# Editing a nanobody against a META domain-containing protein

The nanobody covers a patch of β-strands and adjoining loops on a META domain-containing protein from an unclassified Algoriphagus, where hydrophobic side chains lie among charged ones. All structures are models, and the binding effects estimated from them have not been tested experimentally.

Target sequence: MAKNPDPKLRLTNIWKVLKVGNIENPKDYKSGEALAFEFDASAKTYFGNAGCNTIRGAIKENDGERLLLGPGMSTMMACPNMEAENEIKQALEAARSYQIQSNTLSLQDSVGNTLMTFQAID

Starting nanobody: QVQLQESGGGLVQPGGSLRLSCAASGSLSKFIYLGWYRQAPGKQRELVAAIAGGDLPDYADSVKGRFTISRDNAKNTVYLQMNSLKPEDTAVYYCTAVSSRGFTRYWGQGTQVTVSS

In silico complex, binder last:
Amino acid sequence: MAKNPDPKLRLTNIWKVLKVGNIENPKDYKSGEALAFEFDASAKTYFGNAGCNTIRGAIKENDGERLLLGPGMSTMMACPNMEAENEIKQALEAARSYQIQSNTLSLQDSVGNTLMTFQAID
Amino acid sequence: QVQLQESGGGLVQPGGSLRLSCAASGSLSKFIYLGWYRQAPGKQRELVAAIAGGDLPDYADSVKGRFTISRDNAKNTVYLQMNSLKPEDTAVYYCTAVSSRGFTRYWGQGTQVTVSS
């Protein structure tokens, strides 16, 4: 898939969660595999695996730097450890900007603190 | 290397149904993303349906209620059941998967779906 020169379209990709809050390399509770998120700047949607449940929602604002995500709709499973899912939900709700540097996507809050980081697929 | 092979495409009348299959050469349990994309002539490739590591899928708004993605890990096969087909569903449909190993994305060669009007 070719890279798009429009900077707001660089968000369109599949991303592996590297870190959320203090949790590094969070995993799916059932499979033990990494968590994937897809952002689609053209469709203005996001969808991903929060570890226990999947979450989907809208991209309300994206200008290549600013980011506002709509409330996530998630499935309603209960798992023994919900910590990563709760951190992911909080990070998506708090995100106000993003940067993409090389293969790393970082979501930041309103004051510039990093909430969540991802690695792009190769 | 993982190979993905789609099948089940064809010509169908509006309102008809097709079931696409995507056979994987490796175990589906090792993929963190499984999906179907489509590309109509002159248009960009677009997401149709996806499973991101869980069992619950996501769908493009244009296909919700009509299409169902599923997987059978024992057969290493991903399916797309397409009901109530419309002429605007005409496209080449591609299976795609992202492996946890190396975080690598694989694409199938595509299967043509044509809904005649």

Numbering is sequential along each chain rather than by an antibody scheme. Initially, CDR1 meets target E33 and E38, CDR2 covers target F47 and R56, and CDR3 lies against target I14 and the target's C-terminus. Each round edits the reference, the best design so far, and is compared with it.

## 1. G102R and F103H

Together, G102R and F103H in CDR3 are predicted to stabilize the complex. Binder F103 lies against target I14, W15, K16, A120 and I121, whereas the more polar histidine rests on target Q119 and I121 and hydrogen-bonds to the target A120 backbone. Binder R102 finds no steady partner, but neighboring R101 gains a salt bridge to target E33. The new polar contacts may outweigh the lost packing, though neither edit can be credited alone. Both enter the reference.

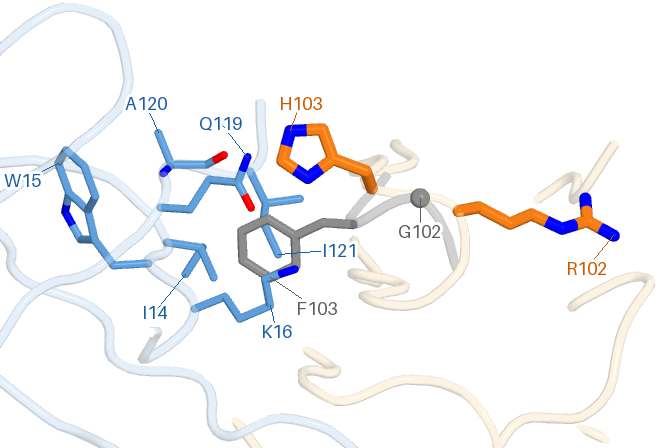
G102R and F103H near target I14, Q119, A120 and I121, with old side chains gray, new ones orange and target residues blue. Throughout, dashed lines are the polar contacts of just the one model drawn; the text counts only contacts that most of the models share.

## 2. A52M and R102G

Pairing A52M in CDR2 with R102G in CDR3 is predicted to destabilize the complex severely. In the reference, binder A52 touches target F47, and binder R102 has no consistent contact. The variant cannot be placed reliably on the target, so the cause is unresolved, and both edits are dropped.

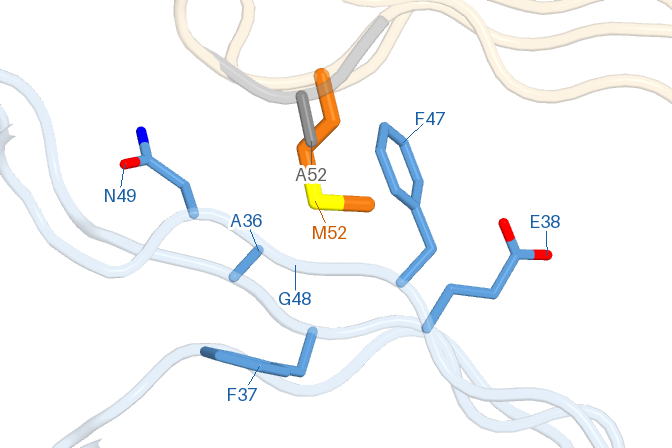
A52M near target A36, F47, G48 and N49.

## 3. D58I and R101K

With D58I in CDR2 and R101K in CDR3, a large destabilization is predicted. Binder D58 and R101 form salt bridges to target R56 and E33, respectively. Isoleucine cannot keep the former, and the shorter lysine may alter the latter, but there is no dependable model to confirm this. The reference stands.

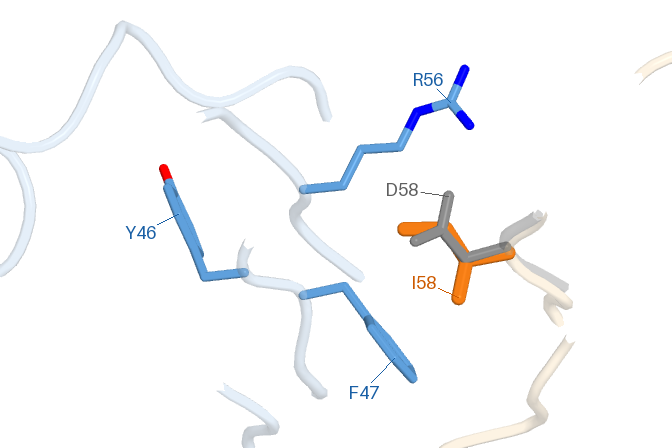
D58I beside target Y46, F47 and R56.

## 4. A52M, D58F and H103D

The combination of A52M, D58F and H103D is predicted to stabilize the complex. In CDR2, methionine extends beyond alanine's contact with target F47 to pack against A36, G48 and N49. Binder F58 gives up the salt bridge but still lies against target F47 and R56, both suitable partners for an aromatic ring. In CDR3, D103 forms a salt bridge with target K16.

All three edits are kept, their separate contributions unknown. Despite round 2, M52 is evidently tolerated in this setting.

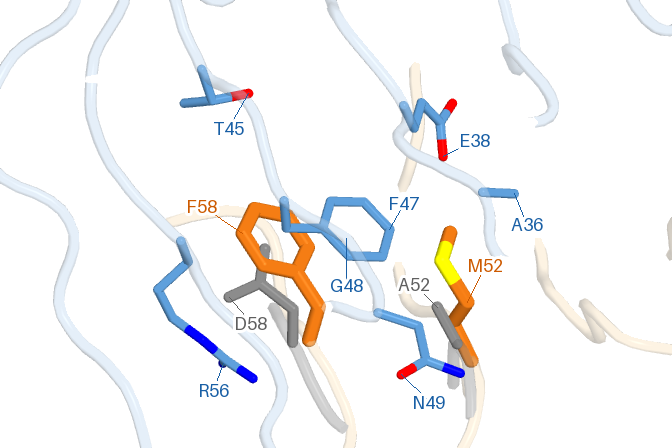
A52M and D58F near target A36, F47, N49 and R56.

## 5. D103M

D103M is predicted to destabilize the complex and is discarded. Methionine packs against target K16 and I121 and adds a backbone hydrogen bond to target D122, but loses the salt bridge to K16. Charge pairing appears to be worth more here than hydrophobic contact.

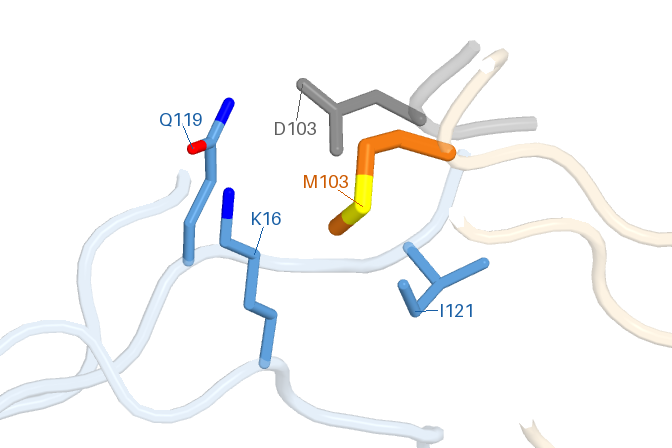
D103M beside target K16, Q119 and I121.

## 6. S100D

For S100D in CDR3, the prediction is a less stable complex. Serine only grazes target K16, E33 and A34. Aspartate forms a salt bridge with that lysine but also brings negative charge close to target E33, and the repulsion plausibly outweighs the gain. Serine stays.

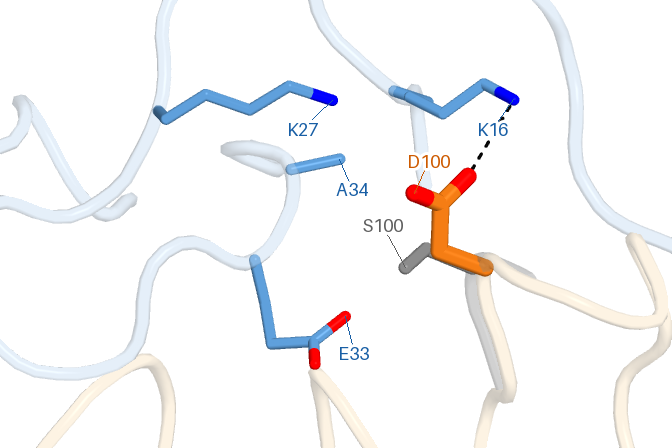
S100D among target K16, E33 and A34.

## 7. S100F and R101Q

S100F and R101Q are jointly predicted to destabilize the complex. Phenylalanine adds packing against target A34, L35, A36 and I121, while neutral glutamine loses the salt bridge to target E33. Either that loss or the ring's bulk could be responsible, and neither edit is retained.

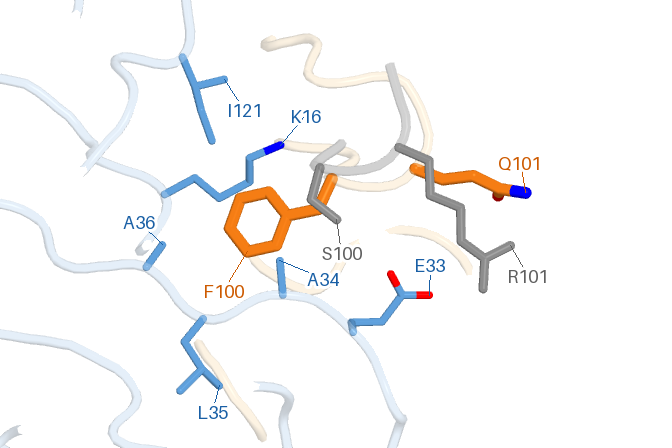
S100F and R101Q near target E33, A34, L35, A36 and I121.

## 8. G53L and F58L

Introducing G53L and F58L into CDR2 lowers the predicted stability of the complex. Binder L53 reaches target D28 and E33, acidic neighbors that may suit leucine poorly. Binder L58 still meets target F47 and R56, but framework L47 loses its contact with target F47. Either edit could carry the cost, and the reference is unchanged.

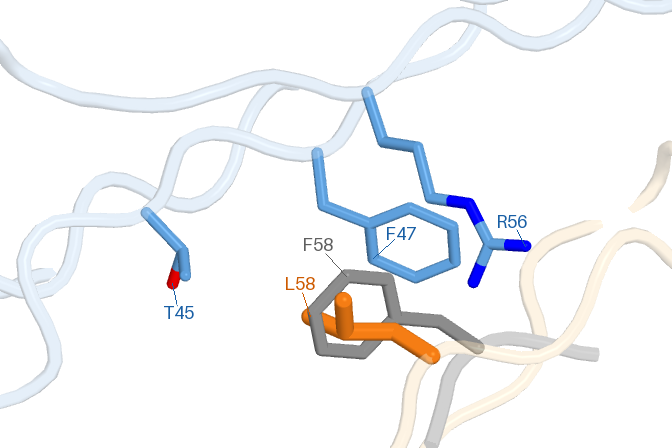
F58L beside target T45, F47 and R56.

## 9. I32M

The CDR1 edit I32M is predicted to destabilize the complex and is not adopted. Isoleucine rests against target E33, whereas methionine reaches target K16, A34, A36 and I121. This broader contact does not explain the result, although confining a flexible side chain may have a cost.

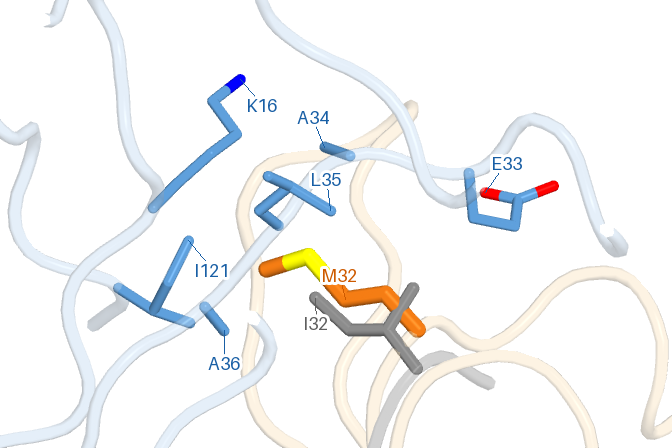
I32M near target K16, E33, A34, A36 and I121.

## 10. F58N

F58N leaves the predicted stability of the complex about the same. Asparagine still touches target F47 and hydrogen-bonds to target R56, while binder Y33, L47 and A50 lose their packing against F47. The polar gain may offset the hydrophobic loss. The reference keeps phenylalanine.

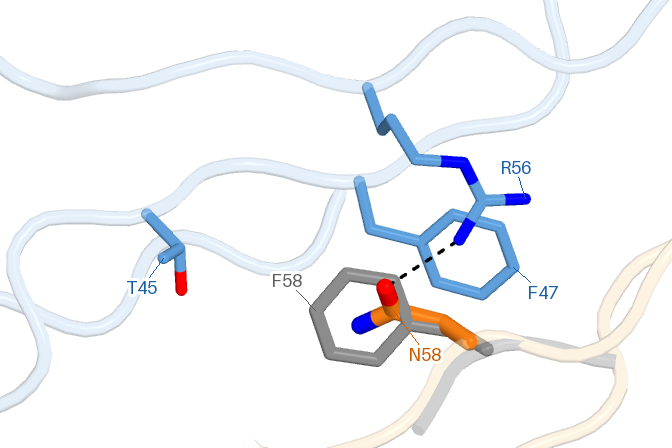
F58N beside target T45, F47 and R56.

## 11. R105K

R105K in CDR3 is predicted to stabilize the complex and joins the reference. Lysine preserves arginine's packing against target I14 and D122, and the residue adds hydrogen bonds to target N13 and the backbone of I121. Binder K105 and D103 also gain backbone-to-backbone hydrogen bonds with target D122. Since charge is conserved, the smaller side chain probably lets CDR3 fit the target's C-terminus more closely.

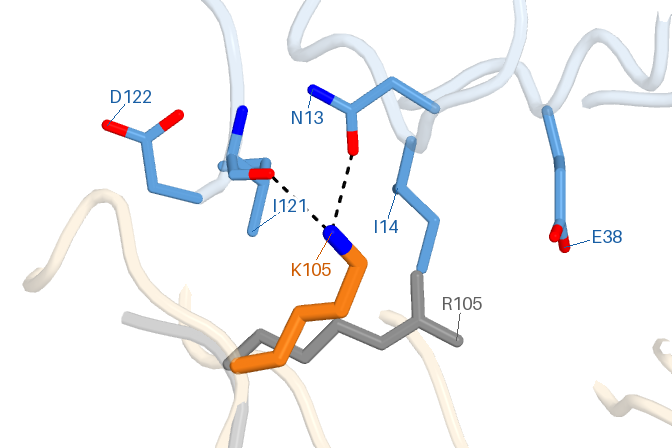
R105K near target N13, I14, I121 and D122.

## 12. L56D

A more stable complex is predicted for L56D in CDR2. Aspartate keeps leucine's contact with target T75 and adds a salt bridge to target R56, the likely source of the gain. That arginine thus regains an acidic partner, having lost one in round 4. The edit is carried forward.

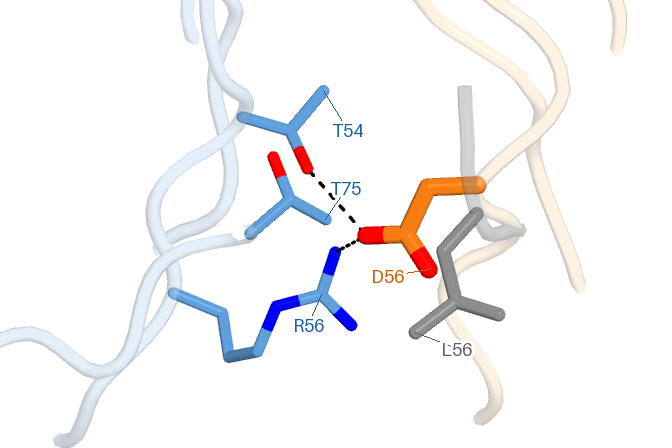
L56D beside target T54, R56 and T75.

## 13. F58L

Made alone, F58L is predicted to destabilize the complex. Phenylalanine now spans target T45, F47 and R56, of which leucine reaches only F47. A flat ring seems to cover this strand surface better than a branched aliphatic group, and phenylalanine remains.

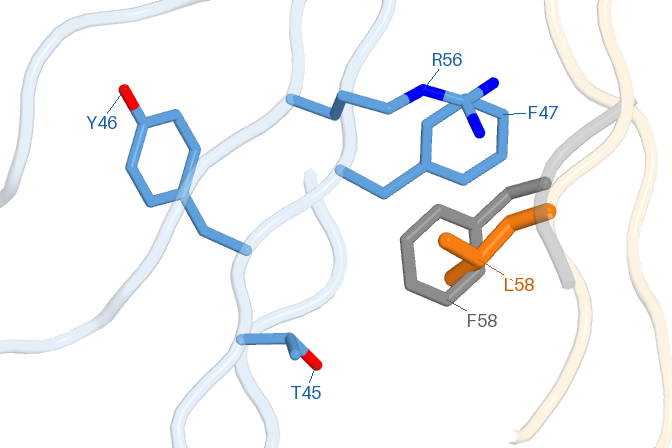
F58L near target T45, Y46, F47 and R56.

## 14. Y33F, F58D and S100R

Combining Y33F, F58D and S100R is predicted to destabilize the complex greatly. The edits remove the tyrosine hydroxyl facing target E38, the ring covering target F47 and the serine hydrogen-bonded to target E33. No trustworthy binding arrangement emerges, so the loss cannot be apportioned. None is kept.

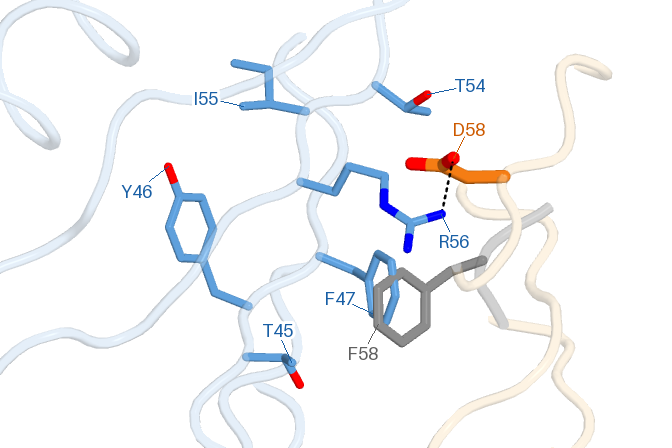
F58D near target T45, F47 and R56.

## 15. Y33L

Y33L in CDR1 reduces the predicted stability of the complex. Tyrosine packs against target I14 and E38 and hydrogen-bonds to the latter, whereas leucine touches target F47 instead. Framework Y37 also loses its hydrogen bond to target E38, and binder M52 its packing against target F37 and E38. Binder Y33 therefore appears to organize the contacts around this glutamate, and it is retained.

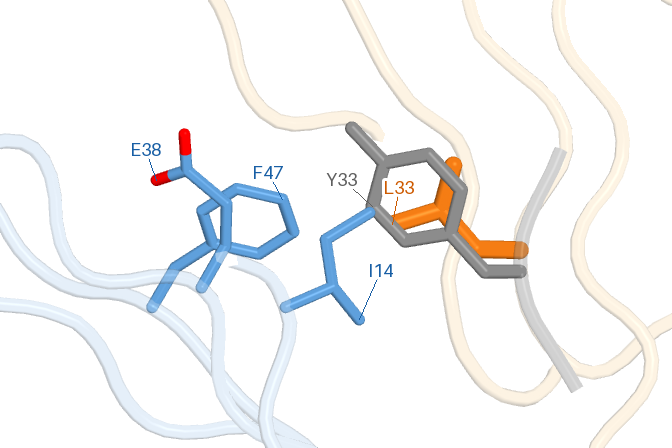
Y33L among target I14, E38 and F47.

## 16. T104I

T104I in CDR3 is predicted to have little effect on the complex. A hydrogen bond to the backbone of target D122 gives way to packing against the same residue, apparently an even exchange. Threonine stays in the reference.

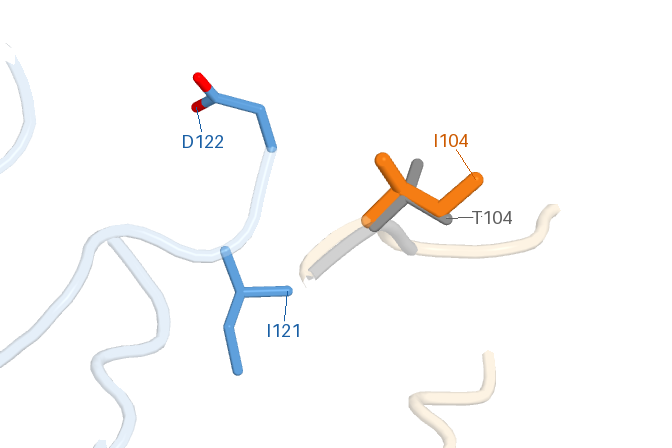
T104I beside target I121 and D122.

## 17. P57Y and T104S

P57Y in CDR2 and T104S in CDR3 are together predicted to destabilize the complex sharply. Binder position 57 keeps its backbone hydrogen bond to target R56, but binder D56 loses its salt bridge to that arginine, and binder M52 no longer packs against target F37 and E38. Binder S104 only brushes the target's C-terminus, without threonine's hydrogen bond. Proline may hold CDR2 in shape, though the edits are not tested separately. Both are rejected.

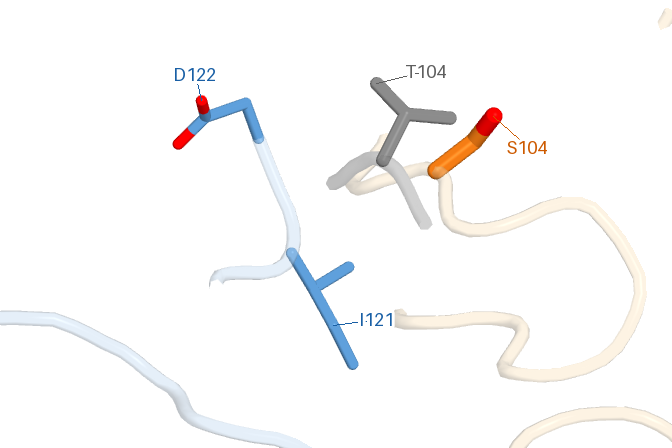
T104S beside target I121 and D122.

## What this target wants from a binder

The best design is the reference from round 12, carrying A52M, L56D, D58F, G102R, F103D and R105K. Its interface is modeled with confidence, and its complex is predicted to be far more stable than the starting one.

Final nanobody: QVQLQESGGGLVQPGGSLRLSCAASGSLSKFIYLGWYRQAPGKQRELVAAIMGGDDPFYADSVKGRFTISRDNAKNTVYLQMNSLKPEDTAVYYCTAVSSRRDTKYWGQGTQVTVSS

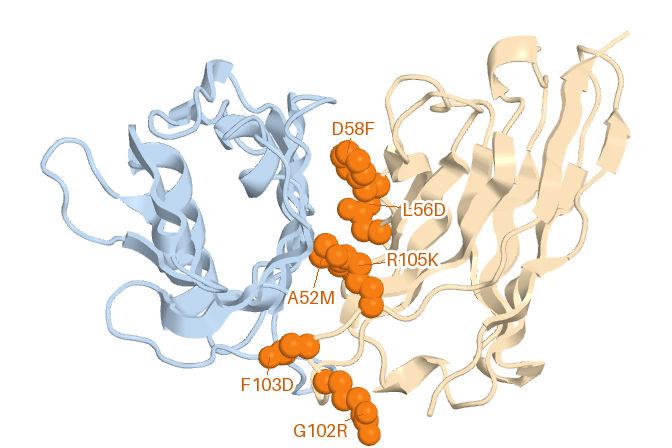
The final complex, with the target pale blue, the binder pale orange and side chains that differ from the start as orange spheres.

The predictions favor hydrophobic cover around target F47, supplied by binder A50, M52 and F58. At binder position 58, an aromatic ring or a hydrogen-bonding asparagine fares better than leucine. Target E38 is served by the hydroxyls of binder Y33 and Y37.

They also favor acidic side chains at binder positions 56 and 103, opposite target R56 and K16, and lysine at binder position 105, where CDR3 hydrogen-bonds to target N13 and the C-terminal backbone. Binder position 104 accepts threonine or isoleucine.

The models argue against aspartate at binder position 100 near target E33, leucine at 33, and methionine at 32 or 103, even where packing increases. Replacing binder P57, R101 or R102 also warrants caution, although that evidence comes only from combined edits.